An arginine juts from a helix of the target, a UspA domain-containing protein from Halobacteria, and several binder residues gather around it. Nearby, the minibinder's first strand pairs with a target strand, and its helix lies across the adjoining surface.

Target: MYDHILLPTDGSVGVDRAIDHAIDAAARYGATLHVLYVVDGGVVNAYSGDEFVDGAEGAEETLEETGREAIDAVAALADDAGVEAVTAMRYGAPHEEILRYIDEEDVDLTVMGSKTRSGDYRRMLGSVTERVSRQSTAPVSIVKTTVEA

Starting binder: PPRRNLALYAEEDGGDYNIYLRPRDDDDDVGIDDDKNLVFKISLSGVTPTQVFEIMYKIYKKYV

Predicted complex (target, then binder):
């Protein structure tokens, strides 16, 4: 029914309800879980235009470290559930890289989180989740998560 | 490639689900957020995630 399930993550592993939903779906259907983090250097520049210019390289390295930690944490959770996981890191605009991954890897279902708090940089530039859900060639399931400040 | 240029997505909020089928946006349609172009919207209460995934699969096979 579903063979390839994509879980894009933004590094918020401890509070992202989409992770549990994606792992449960993959376990139920015997699907491969693709865990993707997209490193978006452009968000750092747009959000921090005047105050973070000097630290842009450090911020990008921090995003990469956060992404690696998140991917590894999700893979461990998938392993605990007996789910085959494939991890990936892409670089670019998140919605573009997610859509490209869906097409390239024949993704059948994408499970994504949508956060309603201001701590998510993607809300300031337009919702990545909204763009992916409206442009994807495969079904997208959106799981809302309330993020505490 | 999609057969009808349609997008299918579901939104979970507090245990309730809305399933949307609409014309698929392309890269040039950034910022268009209008329910007027929906093919349909289905609201589901008291359903499991699995029931939603199965409904989405049937819609996908039929329309997308």
């Amino acid at each position: 029914m579903y063979d390839h399930i994509l879980l894009p993550t933004d590094g918020s592993v401890g509070v992202d309800r989409a992770i549990d939903h994606a792992i449960d779906a993959a376990a139920r259907y015997g699907a491969t879980l693709h865990v993707l983090y997209v490193v978006d250097g452009g968000v750092v520049n747009a959000y921090s235009g005047d105050e973070f210019v000097d630290g842009a390289e450090g911020a990008e390295e921090t995003l990469e470290e956060t992404g690696r930690e998140a991917i590894d944490a999700v893979a461990a959770l998938a392993d605990d559930a007996g789910v085959e996981a494939v991890t990936a890191m892409r670089y670019g605009a998140p919605h573009e890289e997610i859509l490209r991954y869906i097409d390239e890897e024949d993704v059948d279902l994408t499970v994504m989180g949508s956060k309603t708090r201001s701590g998510d940089y993607r809300r300031m530039l337009g919702s990545v989740t909204e763009r992916v859900s409206r442009q994807s060639t495969a079904p997208v399931s959106i799981v809302k998560t309330t993020v505490e400040a | 490639p999609p057969r009808r240029n349609l997008a299918l997505y579901a939104e979970e909020d507090g245990g309730d689900y809305n399933i949307y089928l609409r014309p698929r946006d392309d890269d040039d349609d950034v910022g268009i957020d209008d329910d007027k172009n929906l093919v349909f919207k289905i609201s589901l209460s008291g359903v499991t995630p699995t029931q939603v995934f199965e409904i989405m699969y049937k819609i996908y096979k039929k329309y997308v």

Every structure and binding verdict here is predicted, not measured. Each step changes binder residues in the running best, and the partners they touch, including that arginine, Arg134, belong to the target.

Binder Thr50 rests on target Arg28, and Glu54 on Met1. What is the expected effect of Thr50Leu with Glu54Asp?

Prediction: Enhanced binding, so both carry forward. Leu50 also reaches target Ala25, and Asp54 hydrogen-bonds to Tyr29. Added nonpolar contact, the new bond, or both may help.

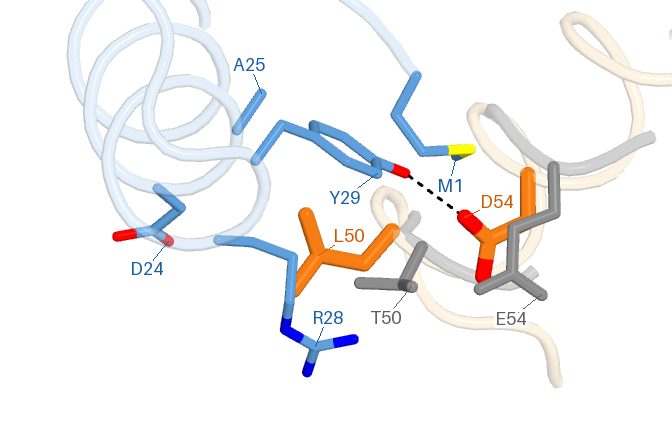
Thr50Leu and Glu54Asp, old side chains gray and new orange, with target Ala25, Arg28 and Tyr29 in blue. The close-ups each come from a single predicted structure, whose polar contacts are dashed; the text follows the consensus of the predictions, so the two can differ.

Binder Arg24 touches target Gln135 and Thr137, Pro49 touches His21, and Tyr57 touches Met1 and Tyr2. Is Arg24Trp with Pro49Leu and Tyr57Met better, worse or the same?

Prediction: Far worse. No reliable complex emerges, so contacts cannot tell us why.

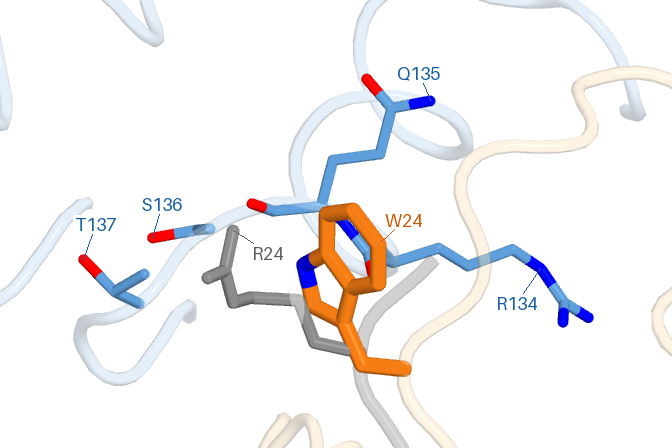
Arg24Trp beside target Gln135 and Thr137.

Binder Asp25 forms a salt bridge with target Arg134, while Pro49 leans on His21. What's the verdict on Asp25Thr with Pro49His?

Prediction: Favourable, and both stay. Thr25 gives up the bridge but keeps its backbone bond. His49 adds a hydrogen bond to target Asp24, a plausible source of the gain.

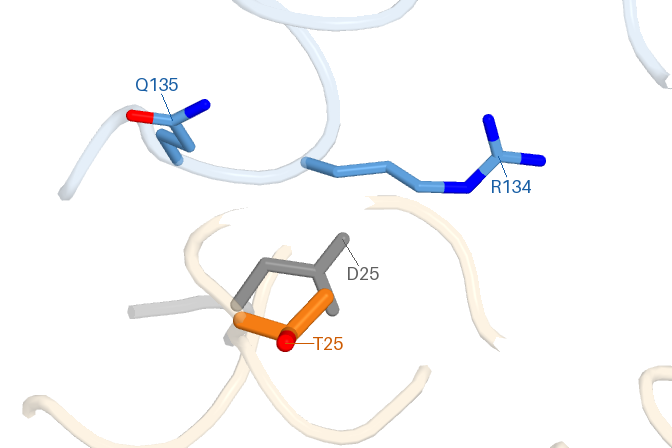
Asp25Thr beside target Arg134 and Gln135.

Binder His49 meets target His21 and Asp24, and Phe53 nestles among Ala25, Tyr29, Leu109 and Ser141. Would you keep His49Tyr with Phe53Trp?

Prediction: Drop it; binding suffers. Trp53 bonds to target Ser141, but Tyr49 misses Asp24, and binder Leu50 loses contact with Asp24 and Ala25. The larger rings may displace the helix.

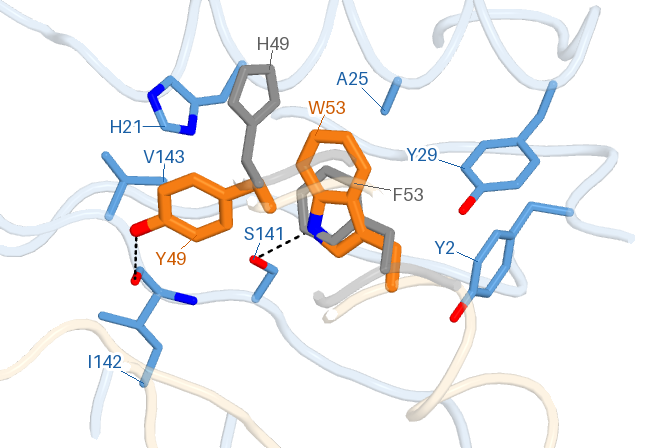
His49Tyr and Phe53Trp near target His21, Tyr29 and Ser141.

Binder Thr25 bonds to target Arg134, Asp54 engages Arg28 and Tyr29, and Tyr60 covers Pro139. Do Thr25Ser, Asp54Glu and Tyr60His hurt?

Prediction: No, binding is essentially unchanged, and the running best stands. Glu54 loses the Tyr29 bonds but retains the Arg28 salt bridge, and His60 still covers Pro139, which may suffice.

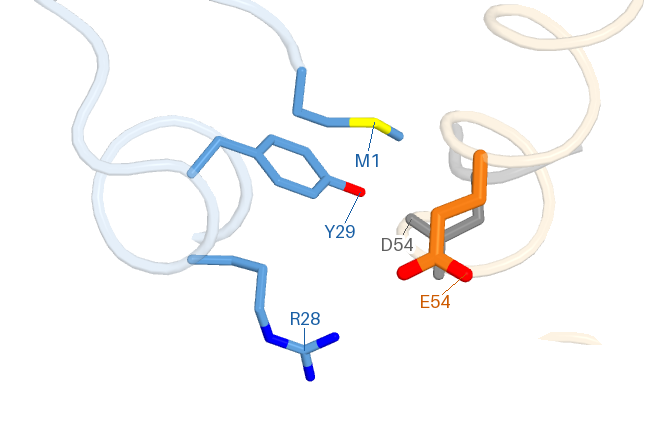
Asp54Glu near target Met1, Arg28 and Tyr29.

Binder Leu6 grazes target Ser136, Arg22 lies against Arg134, and Gly31 has no lasting partner. What should we expect from Leu6Asn, Arg22Trp and Gly31Asp?

Prediction: No real effect, so none is kept. Trp22 and Asp31 hold nothing steadily, and removing a positive charge beside target Arg134 brings no evident net benefit.

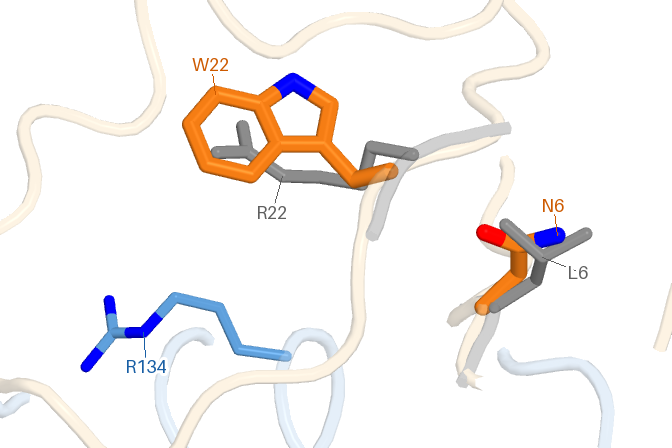
Arg22Trp and Leu6Asn with target Arg134.

Binder Ala10 pairs with target Val140 and Ile142, Glu12 bridges to Arg17, and Arg22 adjoins Arg134. How does Ala10Tyr with Glu12Tyr and Arg22Lys compare with the running best?

Prediction: Far worse. Tyr10 bonds to target His21, but Tyr12 loses Arg17 and a backbone bond to Lys144. The binder helix also sheds contacts, suggesting crowding by the new rings.

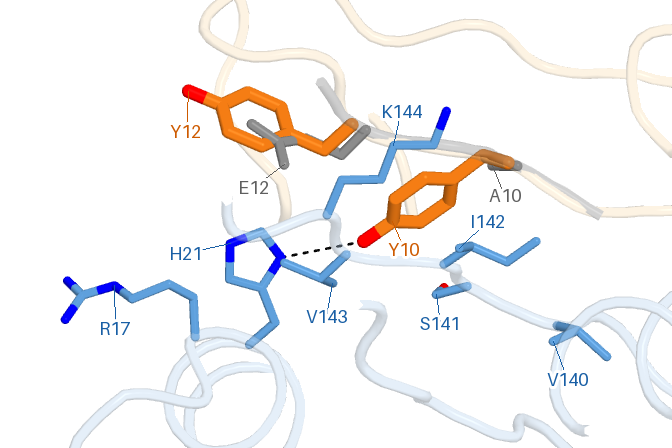
Ala10Tyr and Glu12Tyr near target Arg17, His21 and Ile142.

Binder Glu12 pairs with target Arg17, Leu50 lies along Asp24, Ala25 and Arg28, and Met56 touches Pro139. What's the verdict on Glu12Ala, Leu50Phe and Met56Arg?

Prediction: Unfavourable, with much weaker binding. The binder's placement is too uncertain to interpret, though a charge against nonpolar Pro139 could be costly.

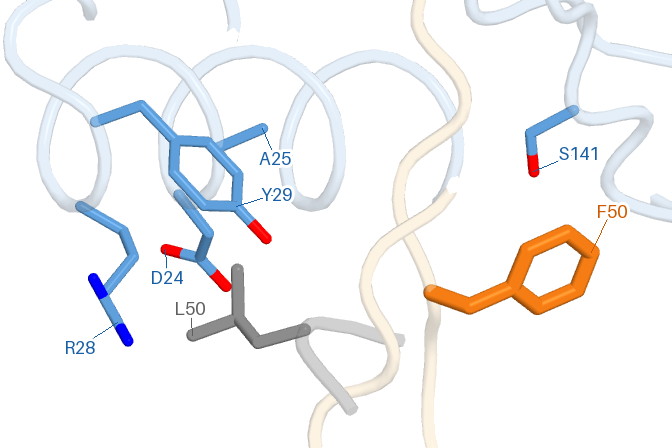
Leu50Phe, overlaid on the earlier design's pose, near target Asp24, Ala25 and Arg28.

Binder Glu11 touches target Ile142, Tyr60 touches Pro139, and Ile32 has no stable partner. Would you keep Glu11Ile, Ile32Asp and Tyr60Phe?

Prediction: Keep them; binding improves. Phe60 stays on Pro139 and Asp32 is unengaged. Ile11 spans target Leu125 and Ile142, a greasy patch that probably prefers it to a carboxylate.

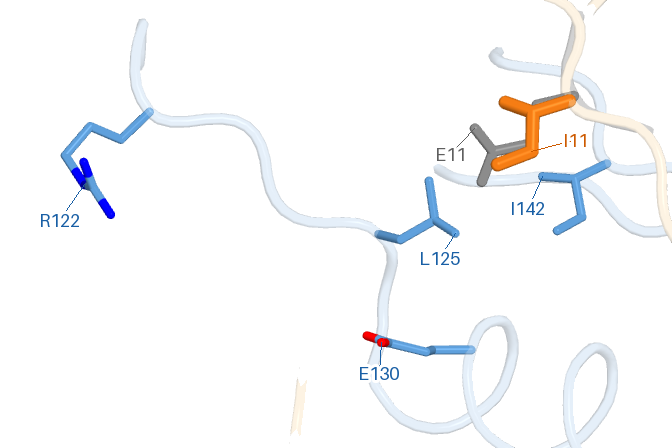
Glu11Ile near target Leu125 and Ile142.

Binder Phe53 occupies its pocket by target Leu109, while Asp54 holds Arg28 and Tyr29, and Ala7 touches Arg134. Do Ala7Met, Phe53Tyr and Asp54Glu hurt?

Prediction: Yes, they hurt binding. Met7 still touches Arg134 and Tyr53 bonds to Ser141, but Glu54 trades both partners for Met1. Since Glu54 is tolerated in an earlier step, burying the tyrosine hydroxyl may contribute.

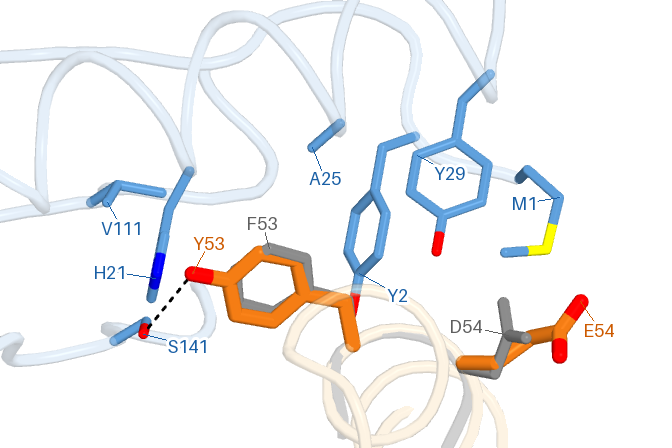
Phe53Tyr and Asp54Glu near target Met1, Tyr29 and Ser141.

Binder His49 bonds to target Asp24, and Leu50 contacts Asp24, Ala25 and Arg28. What is the expected effect of His49Leu with Leu50Phe?

Prediction: Diminished binding. Leu49 cannot make that hydrogen bond, Phe50 leaves Ala25, and binder Asp54 loses its salt bridge. Any of these losses could matter.

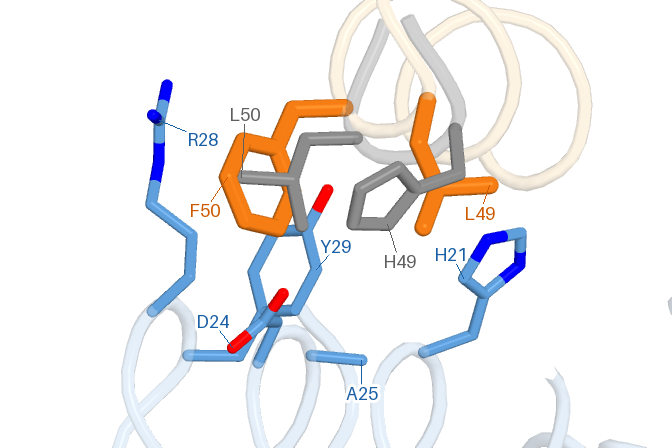
His49Leu and Leu50Phe near target His21, Asp24 and Arg28.

Binder Ala10 pairs with the target strand, Val30 touches Glu130, and Met56 touches Pro139. Is Ala10Val with Val30Asp and Met56Gln better, worse or the same?

Prediction: Far worse. Without a dependable structure, crowding, charge repulsion and lost nonpolar contact all remain guesses.

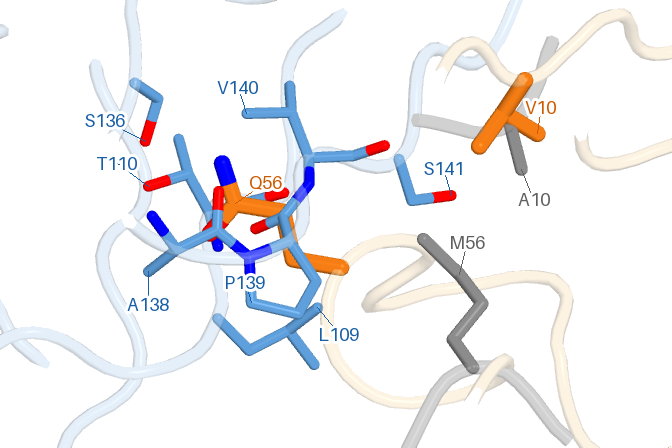
Ala10Val and Met56Gln, overlaid on the earlier design's pose, near target Pro139 and Val140.

Binder Thr25 bonds to target Arg134, Gly31 brushes Glu130, and Phe60 covers Pro139. What's the verdict on Thr25Ser, Gly31Asp and Phe60His?

Prediction: Neutral, so the running best stays. Ser25 keeps the backbone bond, Asp31 finds no partner, and His60 covers Pro139 while bonding to Thr137. Either ring apparently serves.

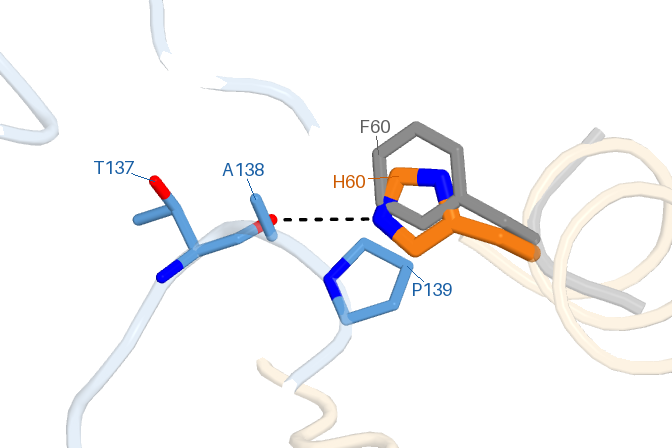
Phe60His beside target Thr137 and Pro139.

Binder Glu12 bridges to target Arg17, and Val30 rests on Glu130. Would you keep Glu12Ala with Val30Ala?

Prediction: Either way; binding hardly shifts, and neither carries forward. Ala12 loses the salt bridge but bonds through its backbone to Ile142 and Lys144, suggesting the bridge is dispensable.

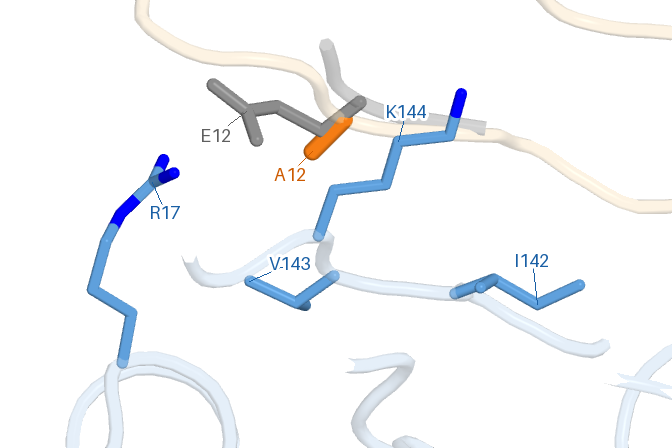
Glu12Ala near target Arg17, Ile142 and Lys144.

Binder Tyr17 skims target His21 and Ser141, Asp32 is unengaged, and Phe60 covers Pro139. Do Tyr17His, Asp32Ile and Phe60Ile hurt?

Prediction: No, they help, and all join the running best. His17 makes no lasting contact and Ile60 keeps Pro139. The restored Ile32 now settles against target Leu125, Glu130 and Arg134, where it may suit better than an acid near Glu130.

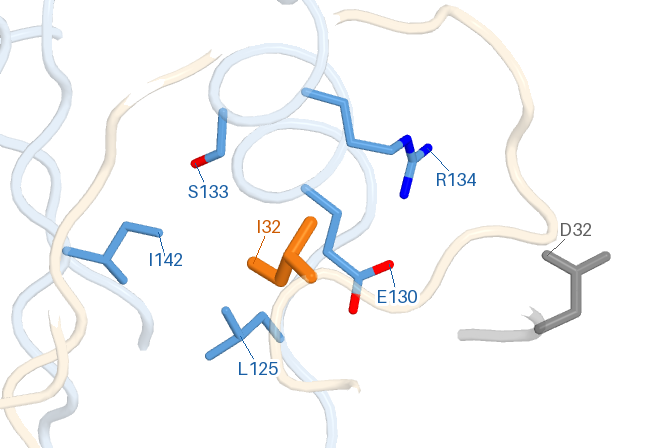
Asp32Ile, with the old binder overlaid on the new pose, near target Leu125, Glu130 and Arg134.

Binder Asp26 touches target Gln135, and Phe53 sits among Ala25, Tyr29, Leu109 and Ser141. What should we expect from Asp26Ser with Phe53Ile?

Prediction: Diminished binding. Ser26 scarcely reaches Gln135, while Ile53 gains Tyr2 but loses Ala25 and Ser141, perhaps underfilling the pocket.

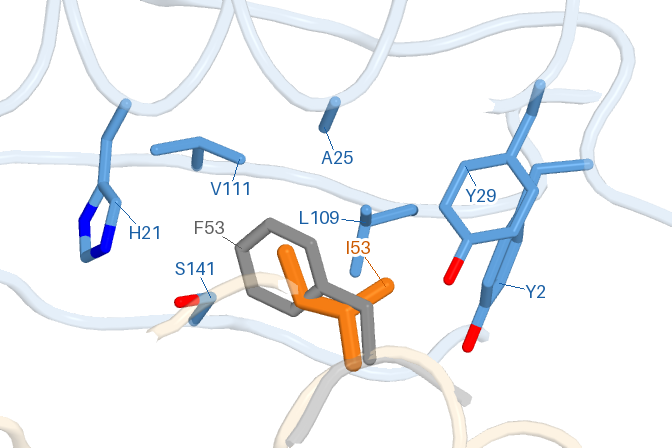
Phe53Ile among target Tyr2, Ala25, Tyr29 and Leu109.

Binder Glu12 now engages target Arg17, His21 and Val143, and Ile32 meets Leu125, Glu130 and Arg134. Is Glu12Tyr with Ile32Asp better, worse or the same?

Prediction: Worse. Tyr12 keeps the strand pairing but loses the side-chain bonds, and Asp32 disengages. Since alanine is tolerated at 12, tyrosine's bulk or the lost isoleucine packing seems likelier to matter than the missing bridge.

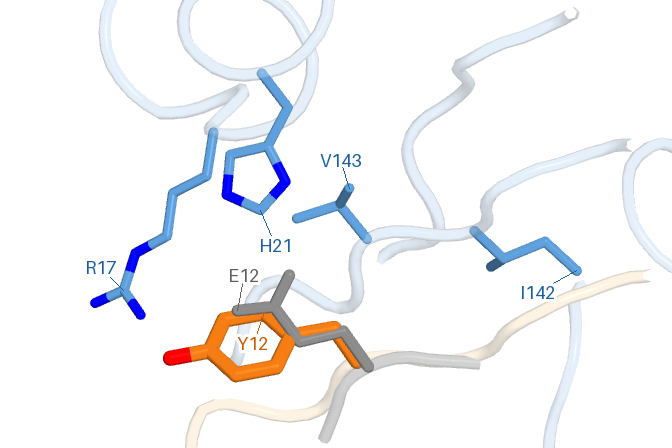
Glu12Tyr near target Arg17, His21 and Val143.

Binder Arg24 leans on target Gln135, and Asp54 holds Arg28 and Tyr29. What's the verdict on Arg24His with Asp54Tyr?

Prediction: Unfavourable, with much weaker binding. His24 retains Gln135, but Tyr54 touches only Met1, and binder Asp28 loses its bridges to target Arg131 and Arg134. Lost charge pairing is a plausible cause.

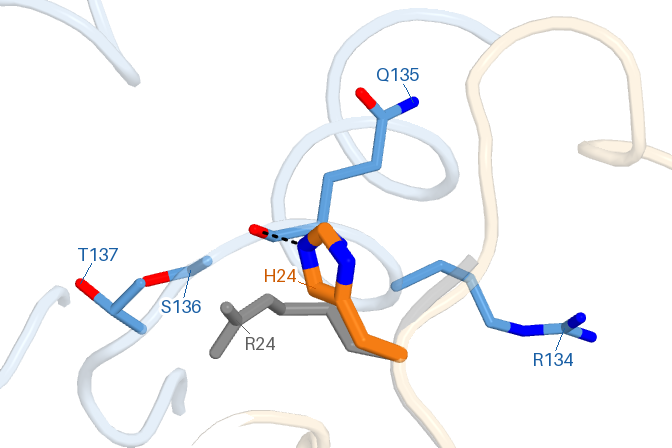
Arg24His beside target Arg134 and Gln135.

The best design overall carries Glu11Ile, Tyr17His, Asp25Thr, Pro49His, Thr50Leu, Glu54Asp and Tyr60Ile, and is predicted to bind far better than the start.

Final binder: PPRRNLALYAIEDGGDHNIYLRPRTDDDDVGIDDDKNLVFKISLSGVTHLQVFDIMYKIIKKYV

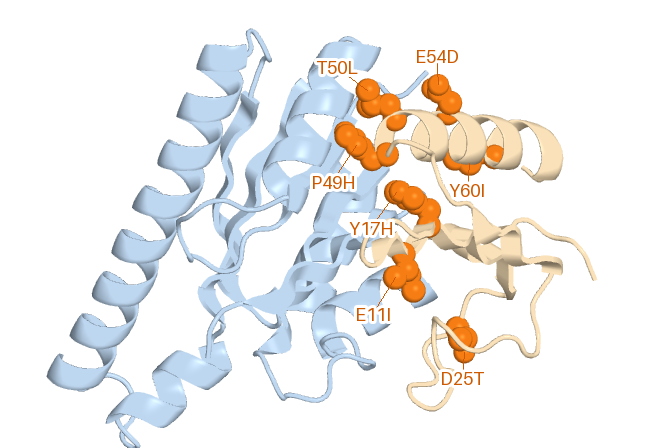
The final complex, target pale blue and binder pale orange, with side chains that differ from the start as orange spheres.

So what does this target want? Because changes come in groups, preferences at single positions are inferences. The predictions favour a binder strand whose residues 8, 10 and 12 pair with the backbone of target Val140, Ile142 and Lys144, with a small side chain at 10 and a nonpolar one at 11. In the binder's loop, they favour isoleucine at 32 and an acidic residue at 28 around target Arg134.

On the binder's helix, they favour histidine at 49 to bond with target Asp24, leucine at 50, phenylalanine in the pocket at 53, and aspartate at 54 facing target Arg28 and Tyr29. Binder Tyr57 covers the target's first residues, while Met56 and the more permissive position 60 cover Pro139. The predictions argue against added bulk at 10, aromatic rings at 12, 50 or 54, polar replacements at 56, and larger or smaller substitutes for Phe53.